Substitutions in a minibinder against an N-acetyltransferase domain

The target was an N-acetyltransferase domain-containing protein, possibly represented here by a single domain. The site spanned helices, strands and loops, mixing hydrophobic side chains with many acidic ones and a few arginines.

Target sequence: MSKIVLRAAVPDDARECLRIRGLTRENAFSEEDLAALGVTAESWAAGIEDGSCPGYVALVDEQMAGYCFGDSESGEIMVLALLPDYESLGLGRRLLTQMMQDLQGRGFTRLFLACNSDPQVRSYGFYRHLGWTESGQRDEFGDDILEYHFAD

Starting binder, a helical design of 72 residues: VRSSRRRRLSEMSKEERNIRFAKAFLSLTEKQQKIIKEYYEDLKSQGFSPEEIFEEVLEKLLEIKERRRQRR

Folding the sequences together gives this model.
């Protein structure tokens, strides 16, 4: 019987988050490439420590299966990532929901994110099925900007 | 408004710039990461130093984040 725990990310989680990022499917940068650009366990941990980059982690039998991070300054959902072996457990929805509730508690009435505009990509339908809506904007790279408005 | 934008990248500490880079990069979609990688490699092939590449890419990333934040 697997035990699933969702909890707030702490600075010490950053190393494992960086490792998991290197294992997701269409990874453009290796961990070494990321480090050369300054994306390191240290810089990620510092964003968690200063509160500007809150996040949540999902643990399955005490092993990290994925995470979601948001930007406490803007209300952006920055990243949602799961290891491939854990994609069928509903953890993506649970992580996203927890991050959205956290940002709502910080006072945001609108959240936003960039989403691949290709209907064949899994994330295209994922956010839309969870109530995220078109803003009517695409960024200069052709990704859709989706938004979520809390009822109030 | 314009006075609030006088803070330039050169006026930030190294640690502050690294945090902003990580935040901005981590919020890129996979498609955008590939485009940023191509930009990085192009600058490198032109002989720019690692420090010059970092600053140029950070500036671009911050522009992307700001445009995403704007609503219309």
């Amino acid at each position: 019987m697997s035990k699933i725990v969702l909890r707030a990310a702490v600075p010490d989680d950053a190393r494992e988050c960086l490792r998991i990022r290197g294992l997701t499917r269409e990874n453009a940068f290796s961990e070494e490439d990321l480090a050369a650009l300054g994306v390191t366990a240290e810089s990620w941990a510092a964003g968690i420590e200063d509160g500007s980059c809150p996040g949540y982690v999902a643990l399955v039998d005490e092993q990290m299966a994925g995470y979601c991070f948001g930007d406490s300054e803007s209300g952006e959902i920055m990243v949602l990532a799961l290891l491939p072996d854990y994609e069928s457990l509903g953890l993506g929805r649970r992580l996203l929901t927890q991050m959205m509730q956290d940002l709502q508690g910080r006072g945001f009435t609108r959240l936003f994110l960039a989403c691949n505009s290709d209907p064949q990509v899994r994330s295209y339908g994922f956010y839309r099925h969870l109530g995220w809506t078109e803003s009517g904007q695409r960024d200069e790279f052709g990704d859709d900007i989706l938004e979520y408005h809390f009822a109030d | 408004v314009r006075s609030s934008r006088r803070r330039r990248l050169s006026e930030m500490s190294k640690e502050e710039r690294n945090i902003r880079f990580a935040k901005a990069f981590l919020s890129l979609t996979e498609k955008q990461q590939k485009i940023i990688k191509e930009y990085y490699e192009d600058l490198k092939s032109q002989g720019f130093s690692p420090e010059e590449i970092f600053e140029e890419v950070l500036e671009k990333l911050l522009e992307i984040k700001e445009r995403r934040r704007q609503r219309r």

All structures and binding outcomes were predictions, with no experimental measurements behind them. Each trial altered the template, meaning the best binder so far, and was compared with it.

The first trial was p.Gln32Met in binder helix 3. The glutamine had hydrogen-bonded to target Asp139 and Asp143 and lain against Phe141. Predicted binding was stronger, and this became the template. Methionine gave up both hydrogen bonds but kept the Phe141 contact, suggesting that a flexible, nonpolar side chain suited that ring better than an amide.

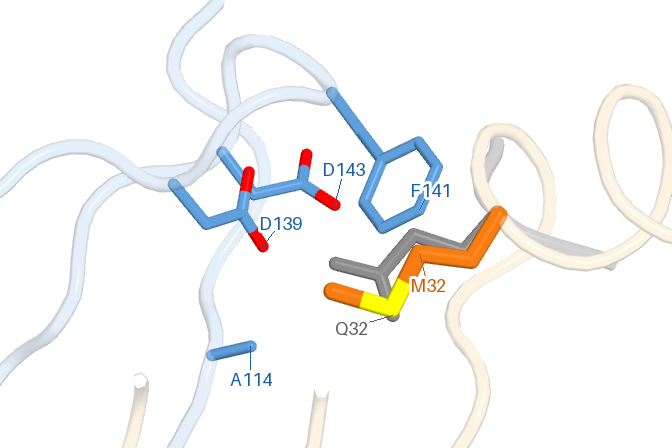
Close-up of p.Gln32Met with target Asp139, Phe141 and Asp143, showing the old side chain in gray, the new in orange and target residues in blue. The close-ups each come from a single predicted structure, whose polar contacts are dashed; the text goes by what most predictions agree on, which may be fewer bonds.

Trial 2 combined p.Ile19Arg/p.Arg67Asp. Binder Ile19 had rested on target Ala46, and binder Arg67 had formed a salt bridge with target Glu140. The pair was inferior by the score and was dropped. The new arginine paired with target Asp50, but the aspartate put a negative charge beside Glu140. That repulsion may have outweighed the gain, though neither substitution was tested alone.

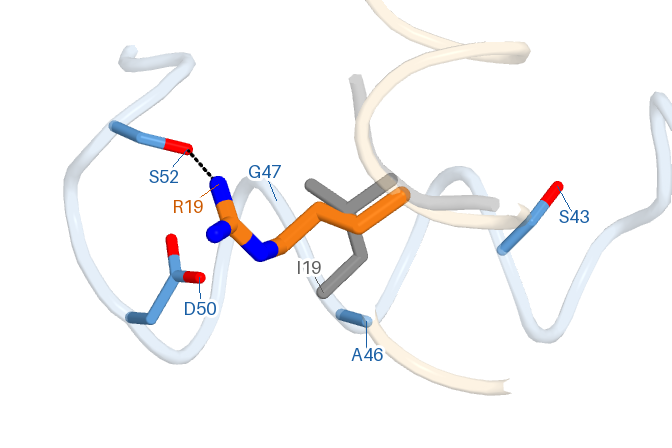
Position 19 in p.Ile19Arg, with target Ala46, Asp50 and Ser52.

Trial 3 made p.Ala22Leu in binder helix 2, where alanine had only grazed target Val39 and Ser43. This gave stronger predicted binding and was carried forward. Leucine settled against both residues and reached target Trp44, probably filling hydrophobic space that a methyl group had left empty.

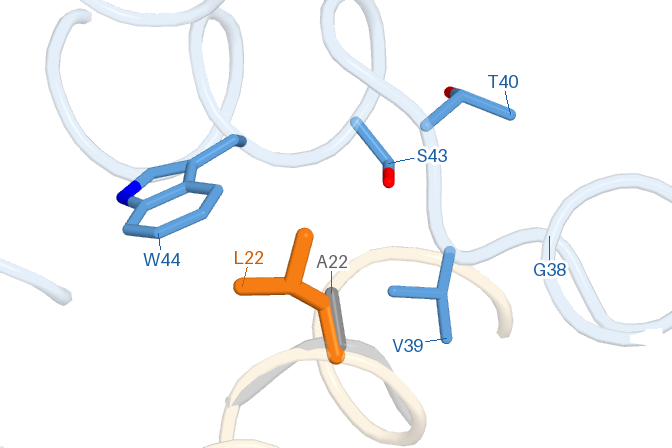
The p.Ala22Leu substitution beside target Val39, Ser43 and Trp44.

In trial 4, p.Glu30Trp replaced a glutamate that lay against target Glu26 and hydrogen-bonded to its backbone. Predicted binding was essentially unchanged, so the template stayed. Tryptophan touched target Glu26 and Asn27 without the hydrogen bond, and this polar loop apparently offered a large ring little advantage.

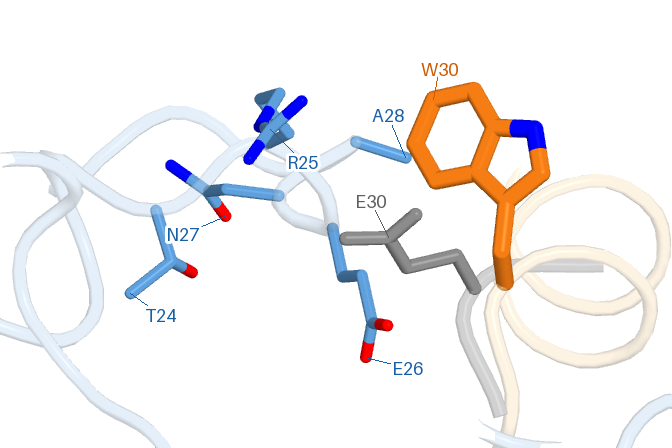
A view of p.Glu30Trp with target Glu26 and Asn27.

Trial 5 introduced p.Glu15Thr/p.Leu22Glu/p.Leu26Val/p.Arg72Lys. Binder Leu22 and Leu26 had both contacted target Trp44, the latter also Met78; Glu15 had no steady partner, and Arg72 only brushed the target around Gln137. Predicted binding was much weaker, and the set was discarded. Glu22 found a salt bridge with target Arg21, while Val26 kept the leucine's partners and added Val79. Placing a carboxylate against Trp44 was a plausible cost, but it could not be separated from the other changes.

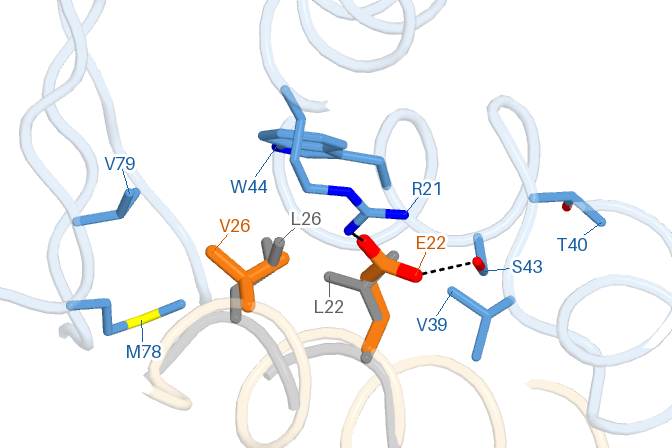
The p.Leu22Glu/p.Leu26Val substitutions among target Arg21, Ser43, Trp44, Met78 and Val79.

Trial 6 tested p.Ile19Leu/p.Phe25Tyr/p.Lys34Leu/p.Tyr40Phe. Binder Ile19 had touched target Ala46 and Gly47, Phe25 had nestled among target Arg21, Phe29, Leu34 and Val39, and Lys34 had skimmed target Ala28. Binder Tyr40 had covered target Phe29 and Leu37 and hydrogen-bonded to Asp33. The result was level by the score and was not kept. Both aromatic positions retained their packing, with a hydrogen bond to target Asn27 gained and the one to Asp33 lost, so the rings may have mattered more than the hydroxyls.

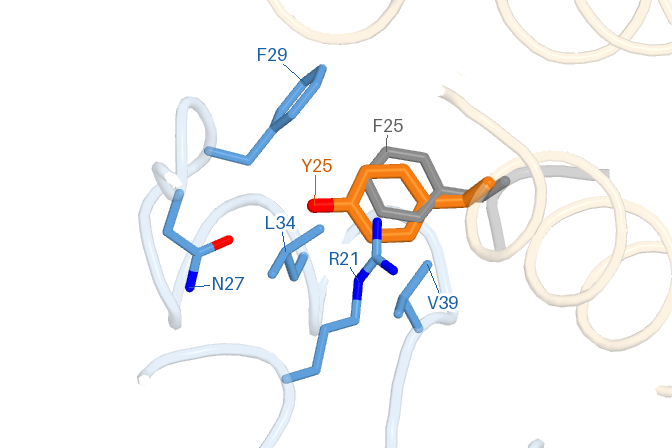
The p.Phe25Tyr substitution surrounded by target Arg21, Asn27, Phe29, Leu34 and Val39.

Trial 7, p.Glu30Tyr, again replaced the glutamate bonded to the backbone of target Glu26. It made no appreciable difference to predicted binding, and the template stood. Tyrosine formed its own hydrogen bond to Glu26, seemingly an even exchange.

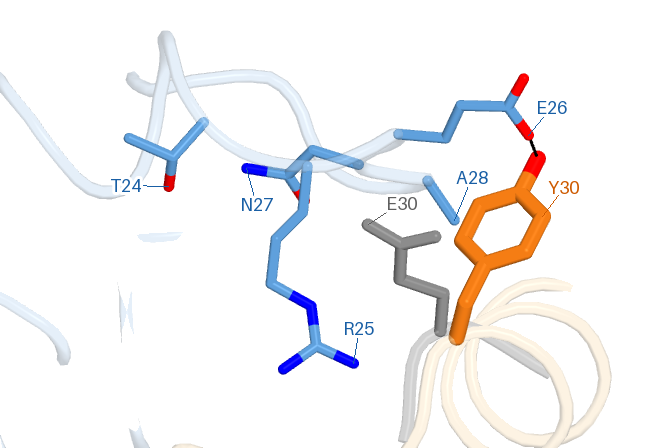
Position 30 in p.Glu30Tyr, beside target Arg25, Glu26 and Asn27.

In trial 8, p.Arg68His altered binder helix 4, where the arginine had paired with target Glu76 and lain across Phe112 and Ile145. The variant was comparable by the score and was not adopted. Histidine kept Ile145 and hydrogen-bonded to target Asp139, perhaps compensating for the lost salt bridge.

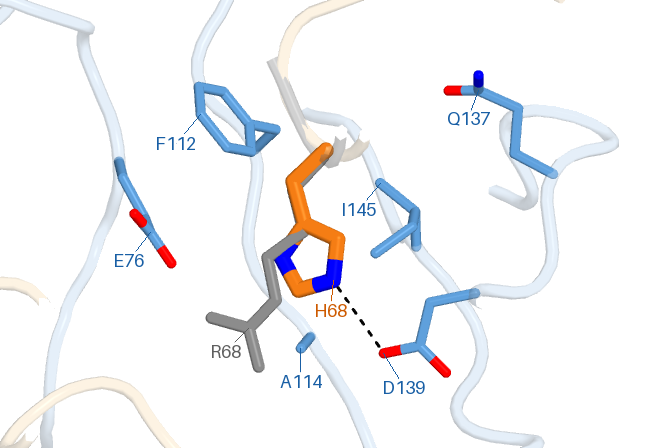
A view of p.Arg68His with target Glu76, Phe112, Asp139 and Ile145.

Trial 9 brought together p.Leu22Gly/p.Leu28Asn/p.Met32Trp/p.Gln70His. Binder Leu22 had contacted target Val39, Ser43 and Trp44, and Met32 target Phe141; the backbone of Leu28 had bonded to target Arg25, and Gln70 had grazed target Gln137. The design was far inferior by the score and was dropped. It could not be placed reliably on the target, leaving no contacts to interpret. Glycine removes hydrophobic bulk and tends to destabilize helices, while tryptophan might have crowded Phe141, but both explanations were conjecture.

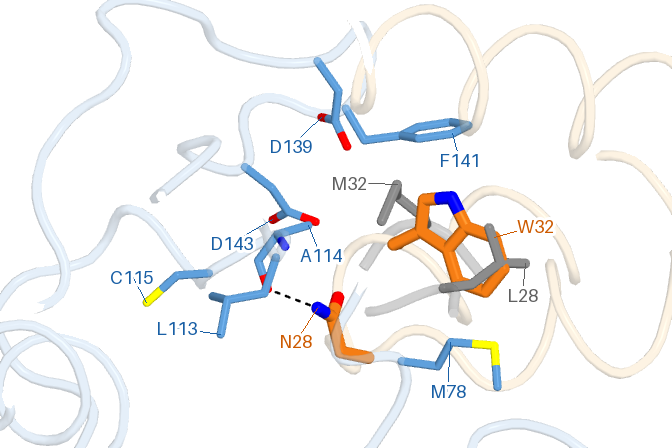
The p.Leu28Asn/p.Met32Trp substitutions, with target Met78, Ala114, Phe141 and Asp143.

Trial 10 was p.Lys23His/p.Leu28Tyr/p.Arg68Lys/p.Arg71Gln. Binder Lys23 had formed salt bridges with target Asp71 and Glu73, bonded to the Ser52 backbone and touched Cys53 and Met78. Binder Leu28 had its backbone bond to target Arg25, Arg68 paired with target Glu76, and Arg71 sat near the like-charged target Arg110. Predicted binding was far weaker, so the template was retained. Again the model gave no trustworthy arrangement of the complex, and the cause remained unresolved.

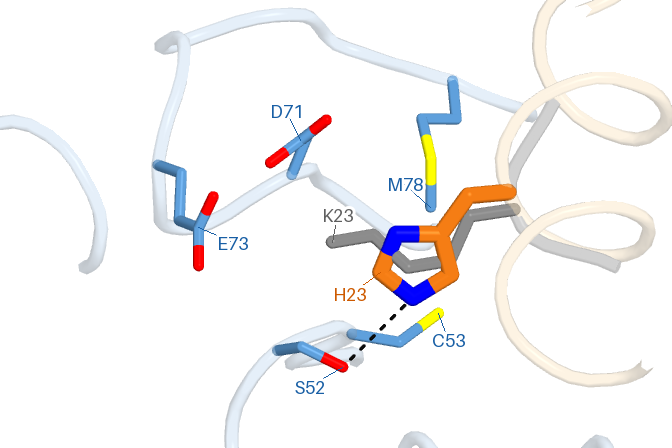
The p.Lys23His substitution with target Ser52, Cys53, Asp71, Glu73 and Met78.

Trial 11 paired p.Lys23Tyr/p.Lys37Arg. Binder Lys23 had bridged target Asp71 and Glu73, while Lys37 had paired with target Asp33, touched Phe29 and bonded to the Ala28 backbone. This variant, greatly inferior by the score, was set aside. Tyrosine lost the salt bridges and reached toward target Gly47 and Asp50; arginine kept Asp33 and Phe29 but lost Ala28. Binder Phe25 also left target Val39, hinting that the bulkier residues had disturbed the wider fit.

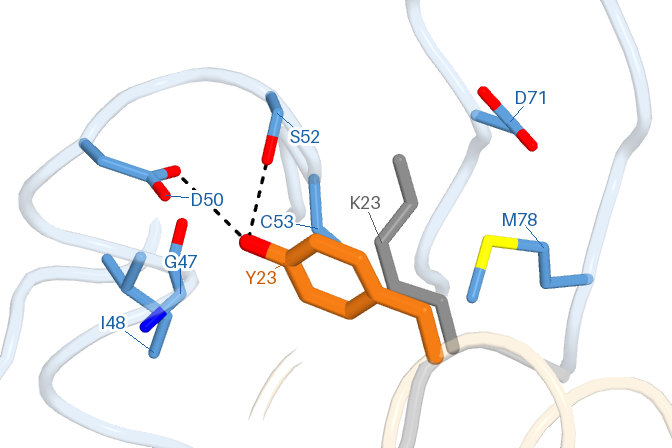
Position 23 in p.Lys23Tyr, among target Gly47, Asp50, Ser52, Cys53 and Asp71.

Trial 12 changed the same lysine alone, with p.Lys23Leu replacing the partner of target Asp71 and Glu73. Predicted binding held about steady, and the template remained. Leucine preserved the contacts with target Ser52, Cys53 and Met78 without either salt bridge. Losing that charge was therefore unlikely, by itself, to explain the two preceding results.

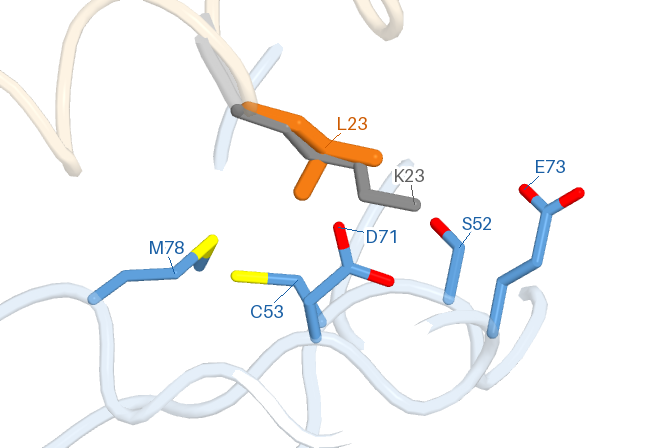
The p.Lys23Leu substitution beside target Ser52, Cys53, Asp71, Glu73 and Met78.

Trial 13 examined p.Thr29His/p.Glu30Lys. Binder Thr29, in the loop between helices 2 and 3, had touched target Ala114 and hydrogen-bonded to Asp143; Glu30 had bonded to the target Glu26 backbone. Weaker predicted binding ruled the pair out. Histidine kept Asp143 but lost Ala114, and lysine merely touched Glu26. Since position 30 had tolerated other residues, losing the compact threonine seemed the likelier cause.

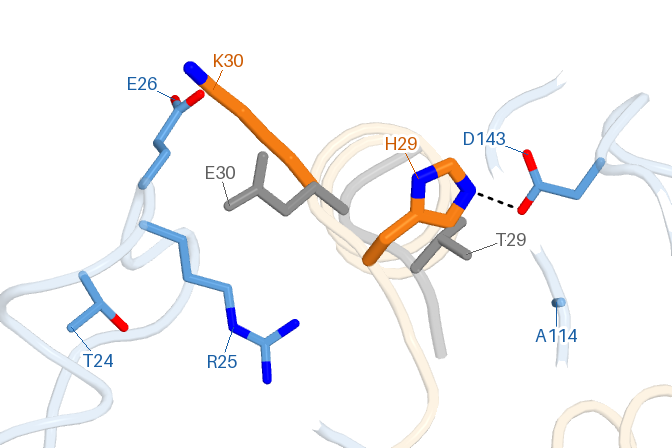
A view of p.Thr29His/p.Glu30Lys with target Glu26, Ala114 and Asp143.

Trial 14 combined p.Leu28Ile/p.Glu30Asp/p.Ile36Arg/p.Tyr40Phe. Binder Leu28 and Glu30 had bonded to target Arg25 and Glu26, respectively; Ile36 and Tyr40 had shared target Phe29, with the tyrosine also reaching Asp33 and Leu37. Predicted binding became much weaker, and none was kept. Arg36 gained a salt bridge with target Asp33, but Phe40 retained only Phe29, Ile28 moved to target Phe141, and Asp30 approached the like-charged target Asp143. Because p.Tyr40Phe had been tolerated in trial 6, the combination had probably unsettled this region.

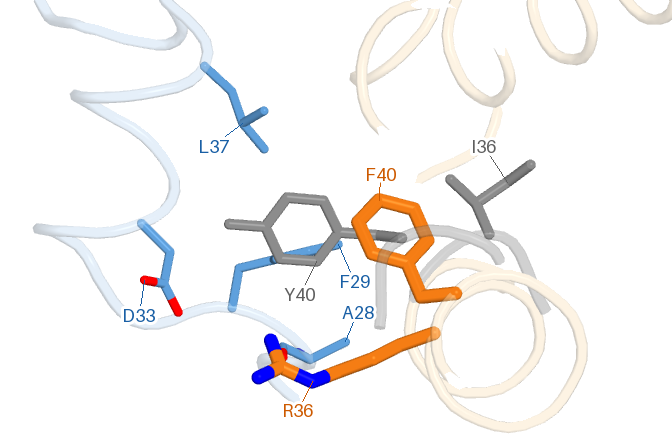
The p.Ile36Arg/p.Tyr40Phe substitutions with target Ala28, Phe29, Asp33 and Leu37.

In trial 15, p.Ile35Tyr/p.Arg71Ala replaced an isoleucine resting on target Phe141 and an arginine close to target Arg110. The pair was superior by the score and became the template. Tyrosine kept the Phe141 contact, while alanine lay against target Gln137 and Ile145 and bonded to Arg110 through its backbone. Aromatic packing or a closer fit of the binder's tail could have helped. Charge relief was a less certain explanation, since binder Arg72 now approached Arg110.

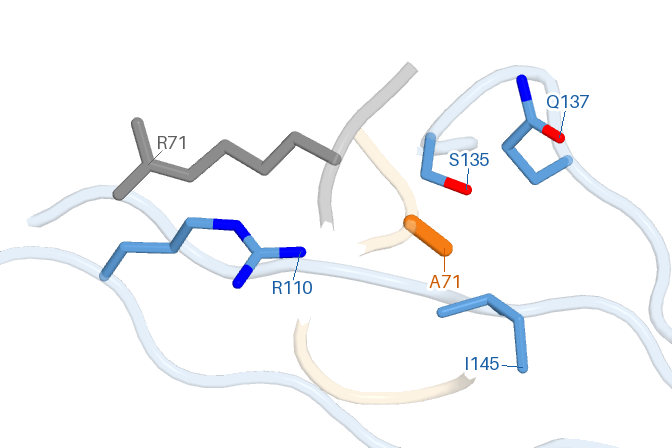
The p.Arg71Ala substitution near target Arg110, Gln137 and Ile145.

Trial 16 made p.Glu30Arg/p.Arg72Gln. In this template, binder Glu30 had paired with target Arg25 while lying near Glu26, and Arg72 had touched target Arg110. Predicted binding stayed much the same, and the pair was not retained. Arg30 formed a salt bridge with Glu26 instead, and Gln72 kept the Arg110 contact. With both charges available on the target loop, position 30 could apparently carry either sign.

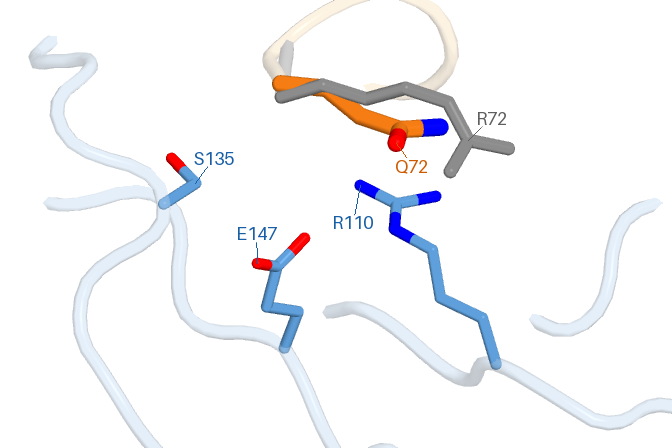
A view of p.Arg72Gln with target Arg110, Ser135 and Glu147.

Trial 17 introduced p.Ile19Val/p.Ser27Ala/p.Arg67Ile/p.Arg72Glu. These binder residues had contacted target Ala46, Met78, Glu140 and Arg110, respectively. By the score the variant was equivalent, leaving the template in place. Valine and alanine kept their partners, whereas Ile67 and Glu72 only brushed theirs. The Glu140 salt bridge thus looked dispensable, consistent with repulsion having been the trouble in trial 2.

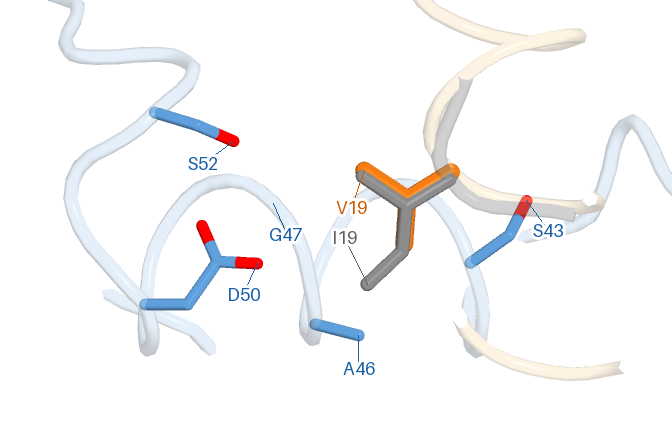
Position 19 in p.Ile19Val, with target Ser43, Ala46 and Gly47.

Trial 18 tested p.Leu28Phe/p.Gln33Glu/p.Glu55Ile/p.Lys65Arg. Binder Leu28 had its backbone bond to target Arg25, and Gln33 had hydrogen-bonded to target Arg21 and the Glu26 backbone. Binder Glu55 had no steady partner, and Lys65 had paired with target Asp71 and Glu76. Predicted binding was stronger, and all four entered the template. Glu33 formed salt bridges with both Arg21 and Arg25, while the other three positions kept their previous relationships. This charge match was the most evident explanation, although no variant isolated it.

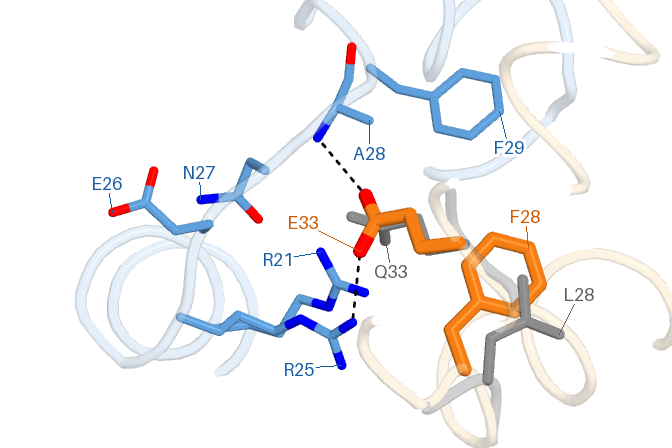
The p.Leu28Phe/p.Gln33Glu substitutions beside target Arg21, Arg25, Ala28 and Phe29.

Trial 19 was p.Phe21Met/p.Lys60Arg. Binder Phe21 had covered target Leu37 and Val39, and Lys60 had made no lasting contact. The design was on a par by the score and was not taken forward. Methionine retained only Leu37, apparently enough nonpolar contact here, and Arg60 likewise found no steady partner.

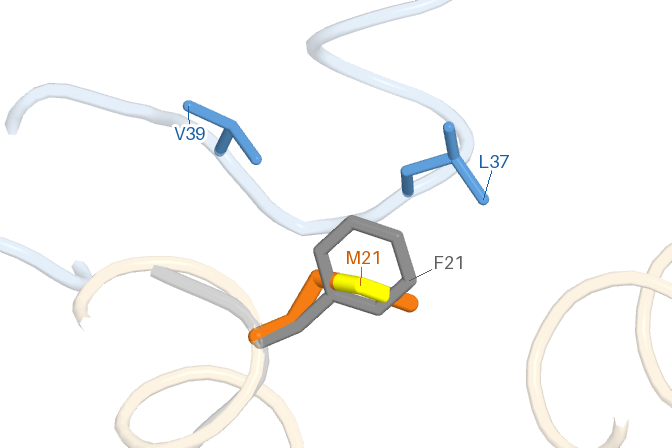
The p.Phe21Met substitution with target Leu37 and Val39.

The best design overall was the template from trial 18, carrying p.Ala22Leu/p.Leu28Phe/p.Gln32Met/p.Gln33Glu/p.Ile35Tyr/p.Glu55Ile/p.Lys65Arg/p.Arg71Ala. Its predicted binding was far stronger than the starting binder's, and its interface was modelled with confidence.

Final binder: VRSSRRRRLSEMSKEERNIRFLKAFLSFTEKMEKYIKEYYEDLKSQGFSPEEIFIEVLEKLLEIRERRRQAR

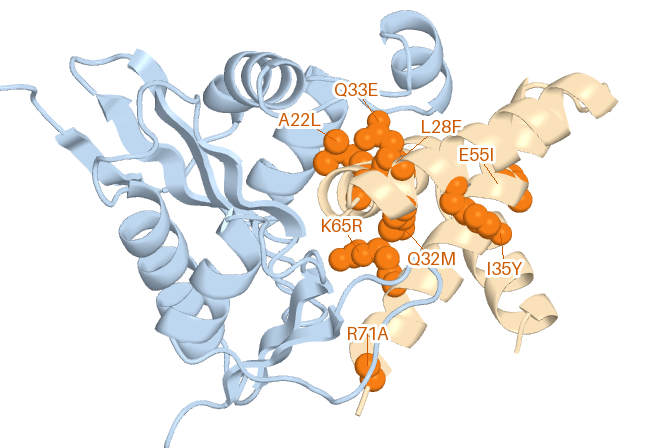
The whole final complex, with the target in pale blue, the binder in pale orange and side chains that differ from the start as orange spheres.

The predictions favored hydrophobic coverage of the target, bordered by matching charges. The clearest evidence supported leucine at binder position 22 against target Trp44 and methionine at 32 against target Phe141. Nonpolar or aromatic residues at binder positions 21, 25, 26, 36 and 40 covered target Phe29, Leu34, Leu37, Val39 and Met78, and a compact threonine at 29 fitted beside target Ala114 and Asp143. Support for tyrosine at 35, a small residue at 71 and glutamate at 33, facing target Arg21 and Arg25, came only from combinations.

Basic residues at binder positions 23, 31, 37, 65, 67 and 68 met the target's carboxylates, although those at 23, 67 and 68 could be replaced without evident loss, and positions 30 and 72 were permissive. On the evidence of grouped substitutions, the predictions argued against glycine or glutamate at 22, rings at 23 or 29, tryptophan at 32 and an acid at 67. A new salt bridge was not enough to favor a design when packing or charge matching suffered elsewhere.